The target was a DUF2513 domain-containing protein from a Gemmatimonadales bacterium.

Target sequence: MKRDSILLARILKTIEAAPYDFSDTPLDLDLEGYSEDAIAYHVLLLHEAGMITASTHGISDDGRIRPRPIRLTWKGHEYLERTANGMSEEA

Starting nanobody, numbered sequentially along the chain: DVQLQASGGGSVQAGGSLRLSCVASQNVQYFLNMGWYRQVPGSQRERVALISDTIIKYAGSVEGRFTISRDNAKNSIYLQMNNLKPEDSAVYYCRALAIDDYWGQGTQVTVSS

Folding the sequences together gives this model.
């Protein structure tokens, strides 16, 4: 499965927009144009990169364990803020 | 993958106006930011304007004269360039950031004194 930069950006922005209530309940992402497999794989990549925290527990509708996002990390927040402000080019 | 098509360049007298357009092959809301950049031969490409969901920024040399805008329905960004000066002459490039950078082909702007 190839890394999709649009999907990565959409996942990060969706997590940032979600309210956080300190329950650490994982988010269910439904992103138009992407399969559950594509979304889960890219959640795994963002977790490996340290951009998000994710649950490795729970079973998807098809009986397979899938990573589900919980929140942005400090690194994830800094990345989105720097890119939204154009600071990645200046700093 | 992602394609950006810039247009609207041309020749104009100093004090004139031009409007640049950039059409993306993806929904422009999916990018982390977009912008306009310009380059003259022998110089580095410089940022002219930046737009994201949260901010708009301009280079100091164009502030008050240029306006960047985004039309989500048309998958486009624009650069309205007013009160053009000979020093604004350059090739103008559209850029989008999602994780990777995407660049359009340039459009030439030539301002005669």
């Amino acid at each position: 499965m190839k890394r999709d930069s649009i999907l990565l950006a959409r996942i990060l922005k969706t997590i940032e927009a979600a309210p956080y209530d300190f329950s650490d309940t994982p988010l269910d992402l439904d992103l138009e144009g992407y399969s559950e497999d594509a979304i889960a794989y890219h959640v795994l990549l963002l977790h490996e990169a340290g951009m998000i925290t994710a649950s490795t527990h729970g079973i998807s509708d098809d009986g397979r364990i899938r990573p589900r996002p919980i929140r942005l990390t400090w690194k994830g927040h800094e990345y989105l803020e720097r890119t939204a402000n154009g600071m990645s080019e200046e700093a | 993958d992602v394609q950006l098509q810039a247009s609207g360049g041309g020749s104009v007298q100093a004090g004139g106006s031009l409007r640049l357009s950039c059409v993306a092959s993806q929904n422009v809301q999916y990018f982390l930011n977009m912008g306009w950049y310009r380059q003259v031969p022998g110089s580095q490409r410089e940022r002219v304007a930046l737009i994201s969901d949260t901010i708009i920024k301009y280079a100091g040399s164009v502030e008050g004269r240029f306006t960047i805008s985004r039309d989500n329905a048309k998958n486009s960004i624009y650069l309205q360039m007013n009160n053009l000066k000979p020093e604004d002459s350059a090739v103008y490039y559209c850029r989008a950031l999602a994780i990777d950078d995407y660049w359009g082909q340039g459009t030439q702007v030539t301002v005669s004194s």

No binding measurements enter these pages, and every structure and effect described was computed.

The first mutant was I55V, in the binder's CDR2, where Ile55 had rested against the target's helical Ala84 and Asn85. The predicted effect of I55V on binding was favorable, and this became the working design. The shorter valine only grazed those residues, and the binder's Leu50 lost its contact with target Asn85. The contacts did not explain the gain, though they suggested that a large hydrophobic side chain was unnecessary here.

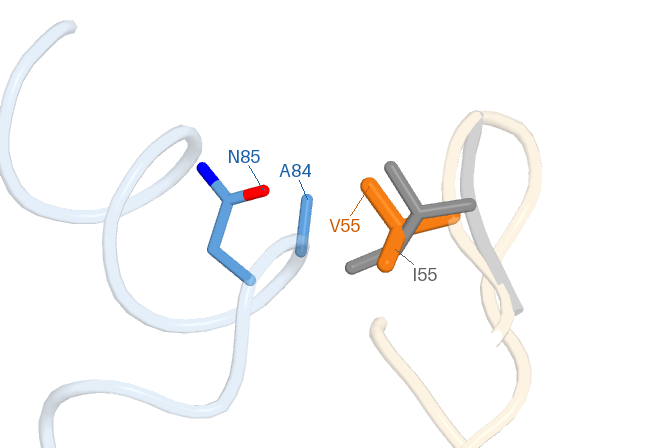
I55V beside target Ala84 and Asn85, with the old side chain in gray, the new one in orange and the target's residues in blue. Each close-up shows one of several predicted models, with close polar atoms joined by dashes; the discussion ignores those that don't recur across predictions.

Y30D/D101V changed two loops of the binder. Tyr30 in CDR1 had lain against target Ile6 and Arg10, while Asp101 in CDR3 had no lasting contact with the target. The pair made predicted binding stronger, and both mutations joined the working design. Asp30 kept the tyrosine's contacts and added a salt bridge to Arg10, while Val101 stayed clear of the target. The binder's Gln26 and Ala98 also settled against target Ile6 and Ser5, respectively. A carboxylate is a natural partner for arginine, but this mutant alone could not show which mutation mattered.

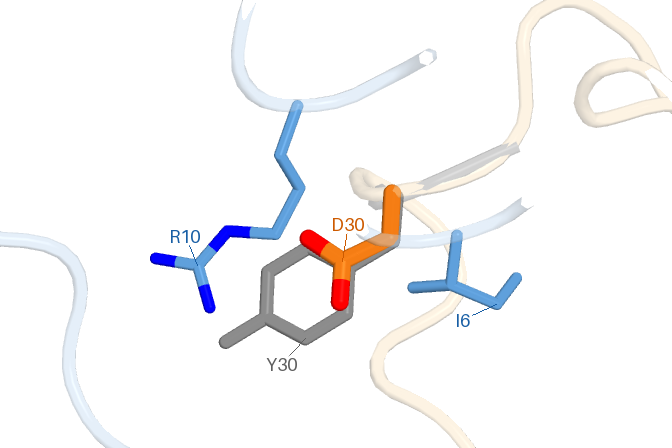
Y30D with target Ile6 and Arg10.

Next came L97K in CDR3, where the binder's Leu97 had leaned on target Thr83. The L97K variant was expected to bind more strongly than the working design, and it took that design's place. Lys97 still touched Thr83 and now hydrogen-bonded to target Tyr79. Nearby, the binder's Leu32 gained contact with target Leu80, and the backbones of binder Ile99 and Asp100 bonded to target Ser5, replacing an earlier bond from Asp100. Lysine probably suited the site because its hydrocarbon stem could stand in for leucine while its amine reached a polar partner.

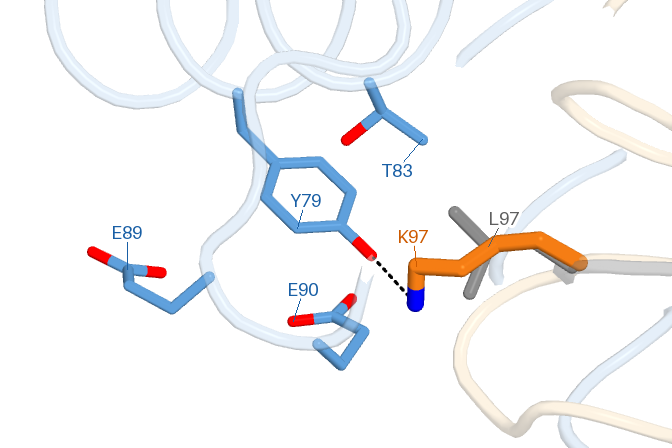
L97K with target Tyr79, Thr83, Glu89 and Glu90.

Q29Y/S52V altered the binder's CDR1 and CDR2. Gln29 had hydrogen-bonded through its backbone to target Lys13, and Ser52 had sat against target Ala84 and bonded to its backbone. With Q29Y/S52V, predicted binding weakened sharply, and the pair was dropped. The mutant could not be placed reliably on the target, so there were no new contacts to read. Valine lacks the serine hydroxyl and is bulkier, which made position 52 a plausible cause, but the two mutations were not separated here.

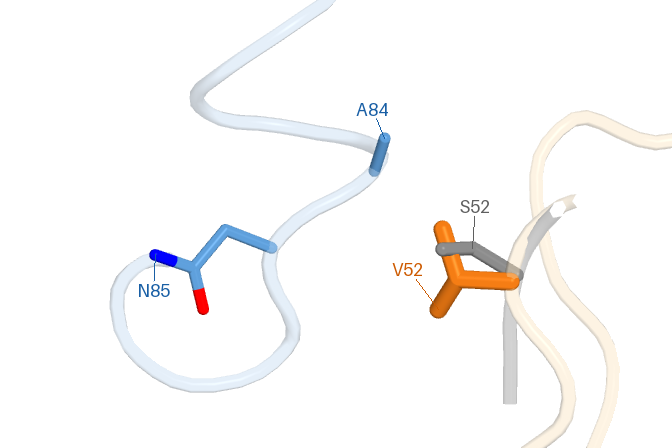
S52V with target Ala84 and Asn85.

In D53P/D100M, two binder aspartates were replaced. Asp53 in CDR2 had formed a salt bridge with target Lys13, and Asp100 in CDR3 had touched target Ser5 and bonded to it through the backbone. Under D53P/D100M, modelled binding was much worse, and neither mutation was kept. Met100 preserved the interactions with Ser5, but Pro53 made no persistent target contact, and the binder's Gln26 came away from target Ile6. The lost salt bridge was the most visible suspect, although proline's backbone constraint or the methionine could also have contributed.

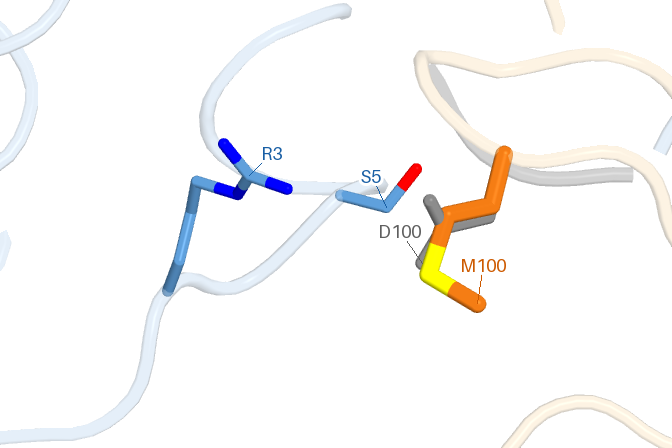
D100M with target Arg3 and Ser5.

I99E fell in the binder's CDR3. Ile99 had nestled against target Ser5, Leu8 and Tyr79, with a backbone hydrogen bond to Ser5. The sequence containing I99E was predicted to bind far more loosely and was set aside. No trustworthy bound arrangement emerged. Leu8 and the ring of Tyr79 offered a largely nonpolar surface, where a glutamate would probably have shed water with little compensation while giving up the isoleucine's hydrophobic fit.

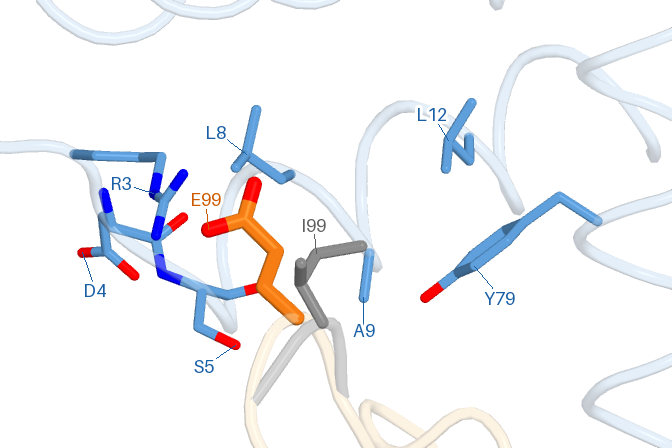
I99E, laid onto the earlier design's pose, with target Arg3, Asp4, Ser5, Leu8, Ala9, Leu12 and Tyr79.

Q29F returned to the binder's Gln29, whose contact was the backbone hydrogen bond to target Lys13. The computed effect of Q29F on binding was about neutral, and the working design stood. Phe29 made the same bond, although one between the binder's Tyr102 and target Ser5 disappeared. Because position 29 engaged the target through its main chain, the choice of side chain probably mattered little.

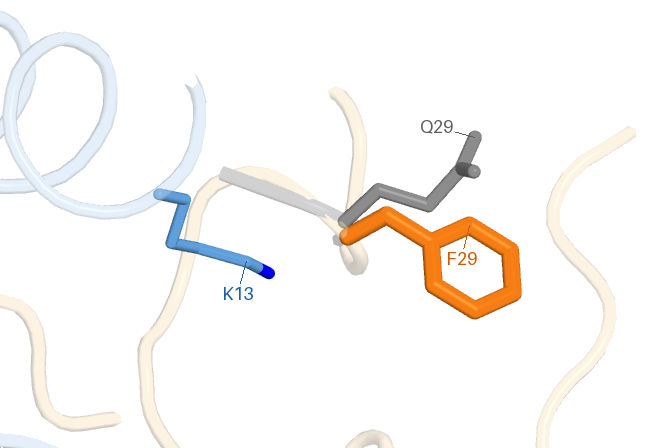
Q29F with target Lys13.

V55S revisited CDR2, where the binder's Val55 touched target Asn85 in the working design. The mutation made predicted binding essentially no different, so valine stayed. Ser55 kept the contact and added a hydrogen bond to Asn85. Meanwhile, binder Leu50 and Lys57 lost their interactions with that residue, and binder Tyr102 lost its bond to target Ser5. The gain and losses may have cancelled. Both small residues, polar and nonpolar, seemed acceptable at this position.

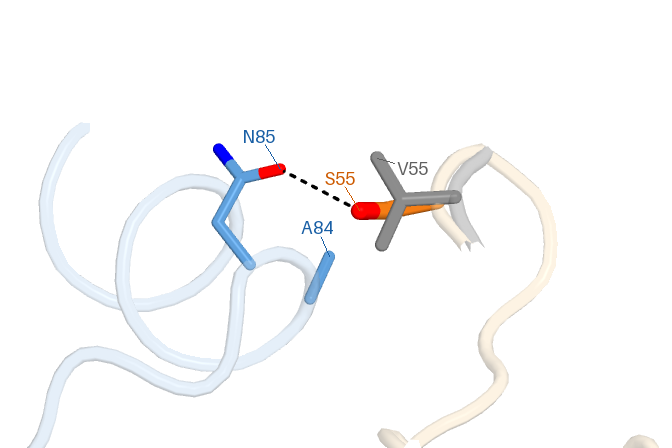
V55S with target Ala84 and Asn85.

D53N exchanged acid for amide at the binder's Asp53, the salt-bridge partner of target Lys13. The D53N variant was expected to bind more weakly than the working design and was not carried forward. Asn53 only brushed Lys13, and the bond from binder Tyr102 to target Ser5 was again absent. Asparagine is close to aspartate in size and shape, so the result pointed to the negative charge as the useful feature. That reading also fitted the earlier mutant containing Pro53.

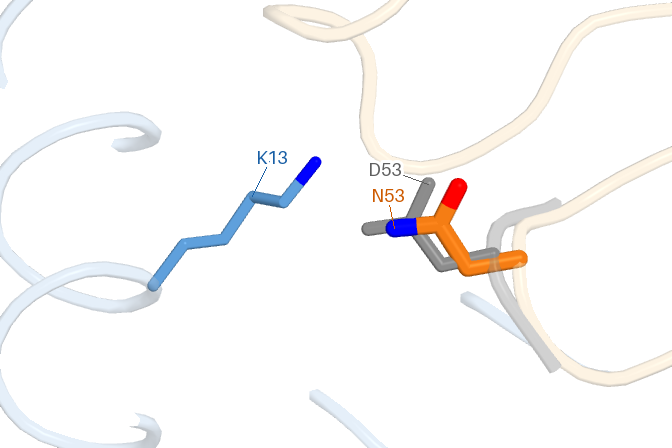
D53N with target Lys13.

N33I lay in CDR1, where the binder's Asn33 had hydrogen-bonded to the backbone of target Thr83. With N33I, predicted binding weakened, and asparagine was retained. Ile33 made only glancing contact with target Thr83, Ala84, Asn85 and Gly86. Binder Phe31 also lost its backbone bond to target Lys13, binder Leu32 left target Tyr79, and binder Leu50 left target Asn85. Backbone carbonyls near the end of a helix often lack partners, and an amide can supply one where isoleucine cannot. Losing that anchor probably loosened the neighboring residues too.

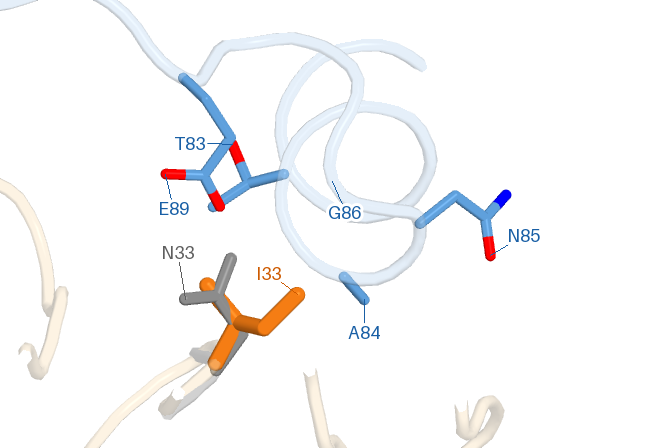
N33I with target Thr83, Ala84, Asn85, Gly86 and Glu89.

Q29Y was then made by itself, replacing the binder glutamine whose backbone bonded to target Lys13. Under Q29Y, modelled binding was practically unaffected, and the working design was left as it was. Tyr29 preserved the bond, just as phenylalanine had. Since tyrosine was tolerated alone, the large loss with Q29Y/S52V most likely came from the valine at position 52.

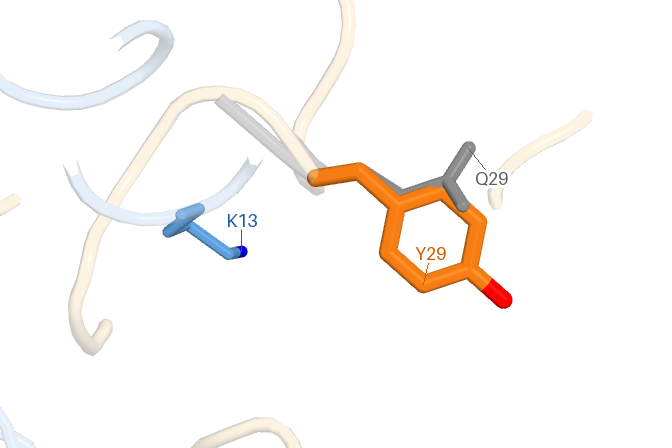
Q29Y with target Lys13.

S52F placed an aromatic ring at the binder's Ser52, which had lain against target Ala84 and hydrogen-bonded to its backbone. The sequence containing S52F was computed to bind far more loosely and was discarded. As with the valine-containing mutant, its position on the target was too uncertain to interpret. Both replacements removed the hydroxyl and added bulk, so this site probably needed a small hydrogen-bonding residue. Whether size or polarity counted for more remained open.

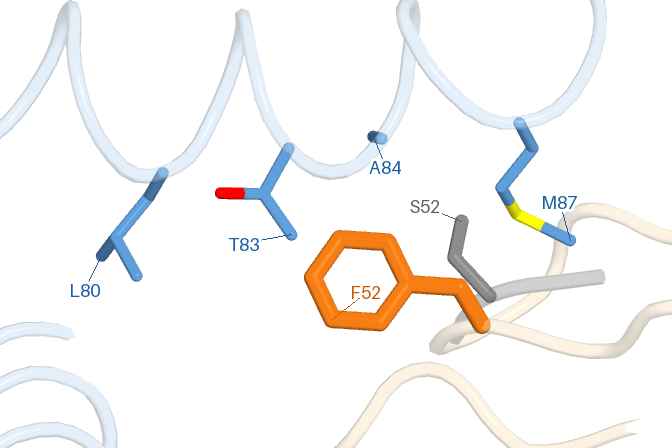
S52F with target Leu80, Thr83, Ala84 and Met87.

L32K/I99A changed two hydrophobic residues of the binder. Leu32 in CDR1 had fitted among target Ala9, Lys13, Tyr79, Leu80 and Thr83, while Ile99 in CDR3 had covered target Ser5, Leu8 and Tyr79. The predicted effect of L32K/I99A on binding was severely detrimental, and both original residues remained. The mutant found no dependable placement. Lysine would have brought a positive charge into a mostly nonpolar patch beside target Lys13, and alanine would have left much of the isoleucine's space empty. Either could have been enough, and their shares could not be told apart.

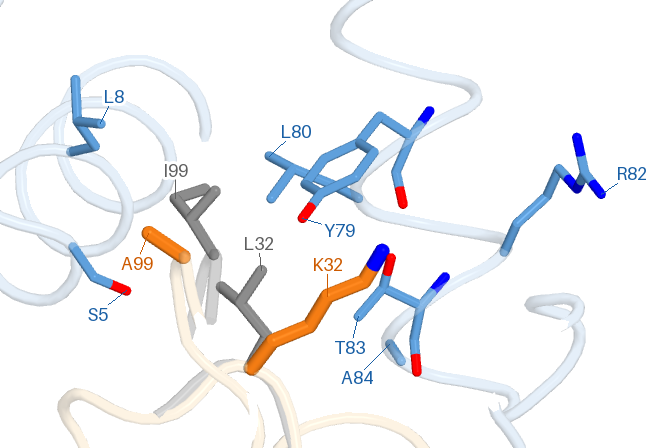
L32K/I99A, laid onto the earlier design's pose, with target Ser5, Leu8, Tyr79, Leu80, Arg82, Thr83 and Ala84.

D30Y restored the starting residue in CDR1, where the binder's Asp30 had touched target Ile6 and formed a salt bridge with target Arg10. The reversion made predicted binding no different to speak of, and Asp30 stayed. Tyr30 lay against both residues and hydrogen-bonded to Arg10, apparently an adequate substitute for the charge pair. This suggested that the earlier gain from Y30D/D101V owed more to Val101, although Lys97 had been added in between. Val101 had no steady target contact, so any benefit from it was presumably indirect.

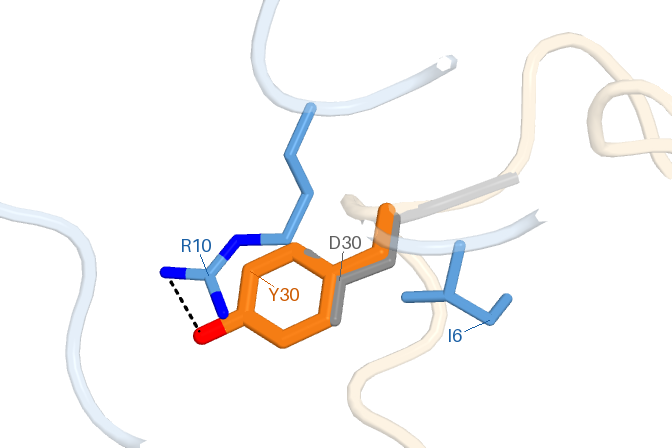
D30Y with target Ile6 and Arg10.

A98D was a mutation in CDR3, where the binder's Ala98 had sat against target Ser5 and Ile6. The A98D variant was expected to bind much more weakly than the working design and was not adopted. Asp98 kept those contacts and formed hydrogen bonds to Ser5 and the backbone of Ile6, but binder Ile99 and Asp100 lost their backbone bonds to Ser5. The larger, charged side chain probably competed for the serine and disturbed the loop's fit, so its new bonds came at a net cost.

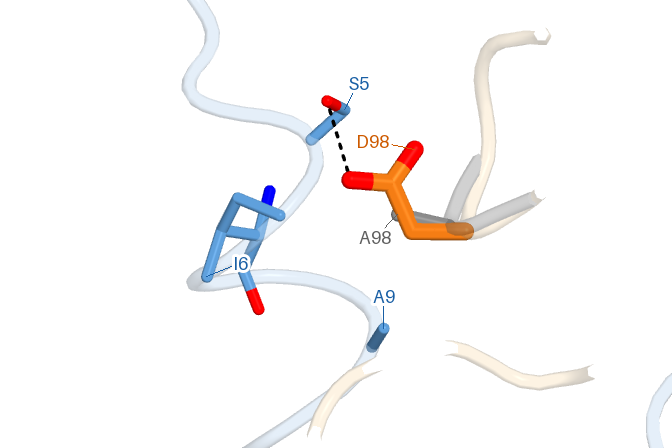
A98D with target Ser5, Ile6 and Ala9.

F31W enlarged the binder's Phe31 in CDR1, which had rested on target Ile6 and bonded through its backbone to target Lys13. With F31W, predicted binding weakened, and phenylalanine was kept. Trp31 maintained both interactions, but binder Asp30 drew away from Ile6 and binder Tyr102 lost its bond to target Ser5. The bigger ring may have nudged its neighbors out of place, though such modest contact changes explained the result only in part.

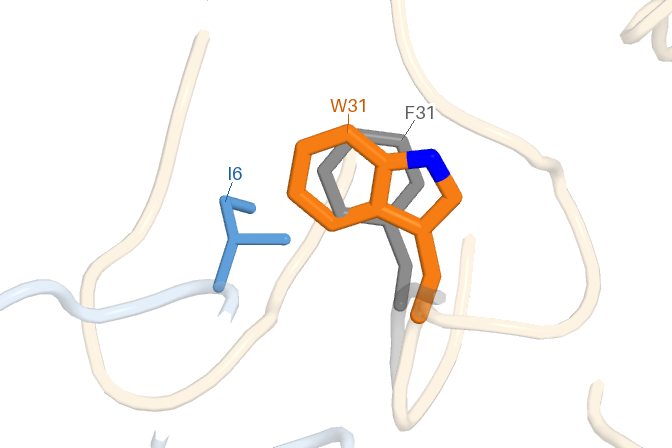
F31W with target Ile6.

The best design overall carried Y30D/I55V/L97K/D101V. It had a confidently modelled interface and was predicted to bind far better than the starting nanobody.

Final sequence: DVQLQASGGGSVQAGGSLRLSCVASQNVQDFLNMGWYRQVPGSQRERVALISDTVIKYAGSVEGRFTISRDNAKNSIYLQMNNLKPEDSAVYYCRAKAIDVYWGQGTQVTVSS

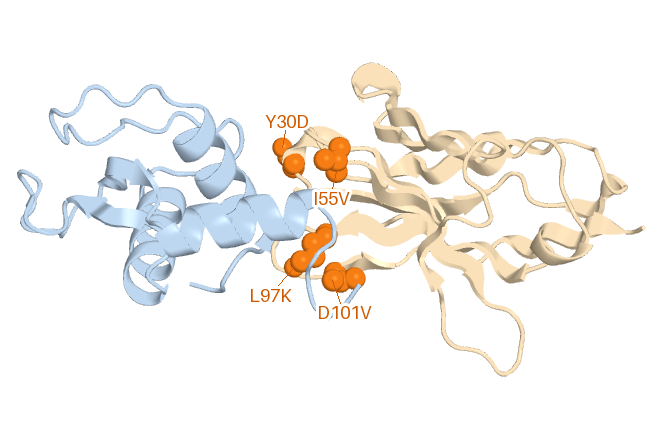
The whole final complex, with the target in pale blue, the binder in pale orange and the side chains that differ from the start as orange spheres.

Taken together, the predictions favored a binder that bridged the target's helical stretches from Ser5 to Lys13 and from Tyr79 to Asn85. At the center they favored hydrophobic side chains, with binder Ile99 against target Leu8 and Tyr79, binder Phe31 against target Ile6, and probably binder Leu32 between the helices. Around these they favored specific polar partners: an acid at binder position 53 for target Lys13, Asn33 and Ser52 for the backbones of target Thr83 and Ala84, and Lys97 for target Tyr79. A small Ala98 appeared to let the CDR3 backbone bond to target Ser5.

Other binder positions were more forgiving. Position 29 accepted glutamine or an aromatic residue, position 30 aspartate or tyrosine, and position 55 valine or serine, with valine preferred to isoleucine. The predictions argued against charge in the hydrophobic center or at position 98, larger nonpolar residues at 31 and 52, and loss of the amide at 33 or the acid at 53.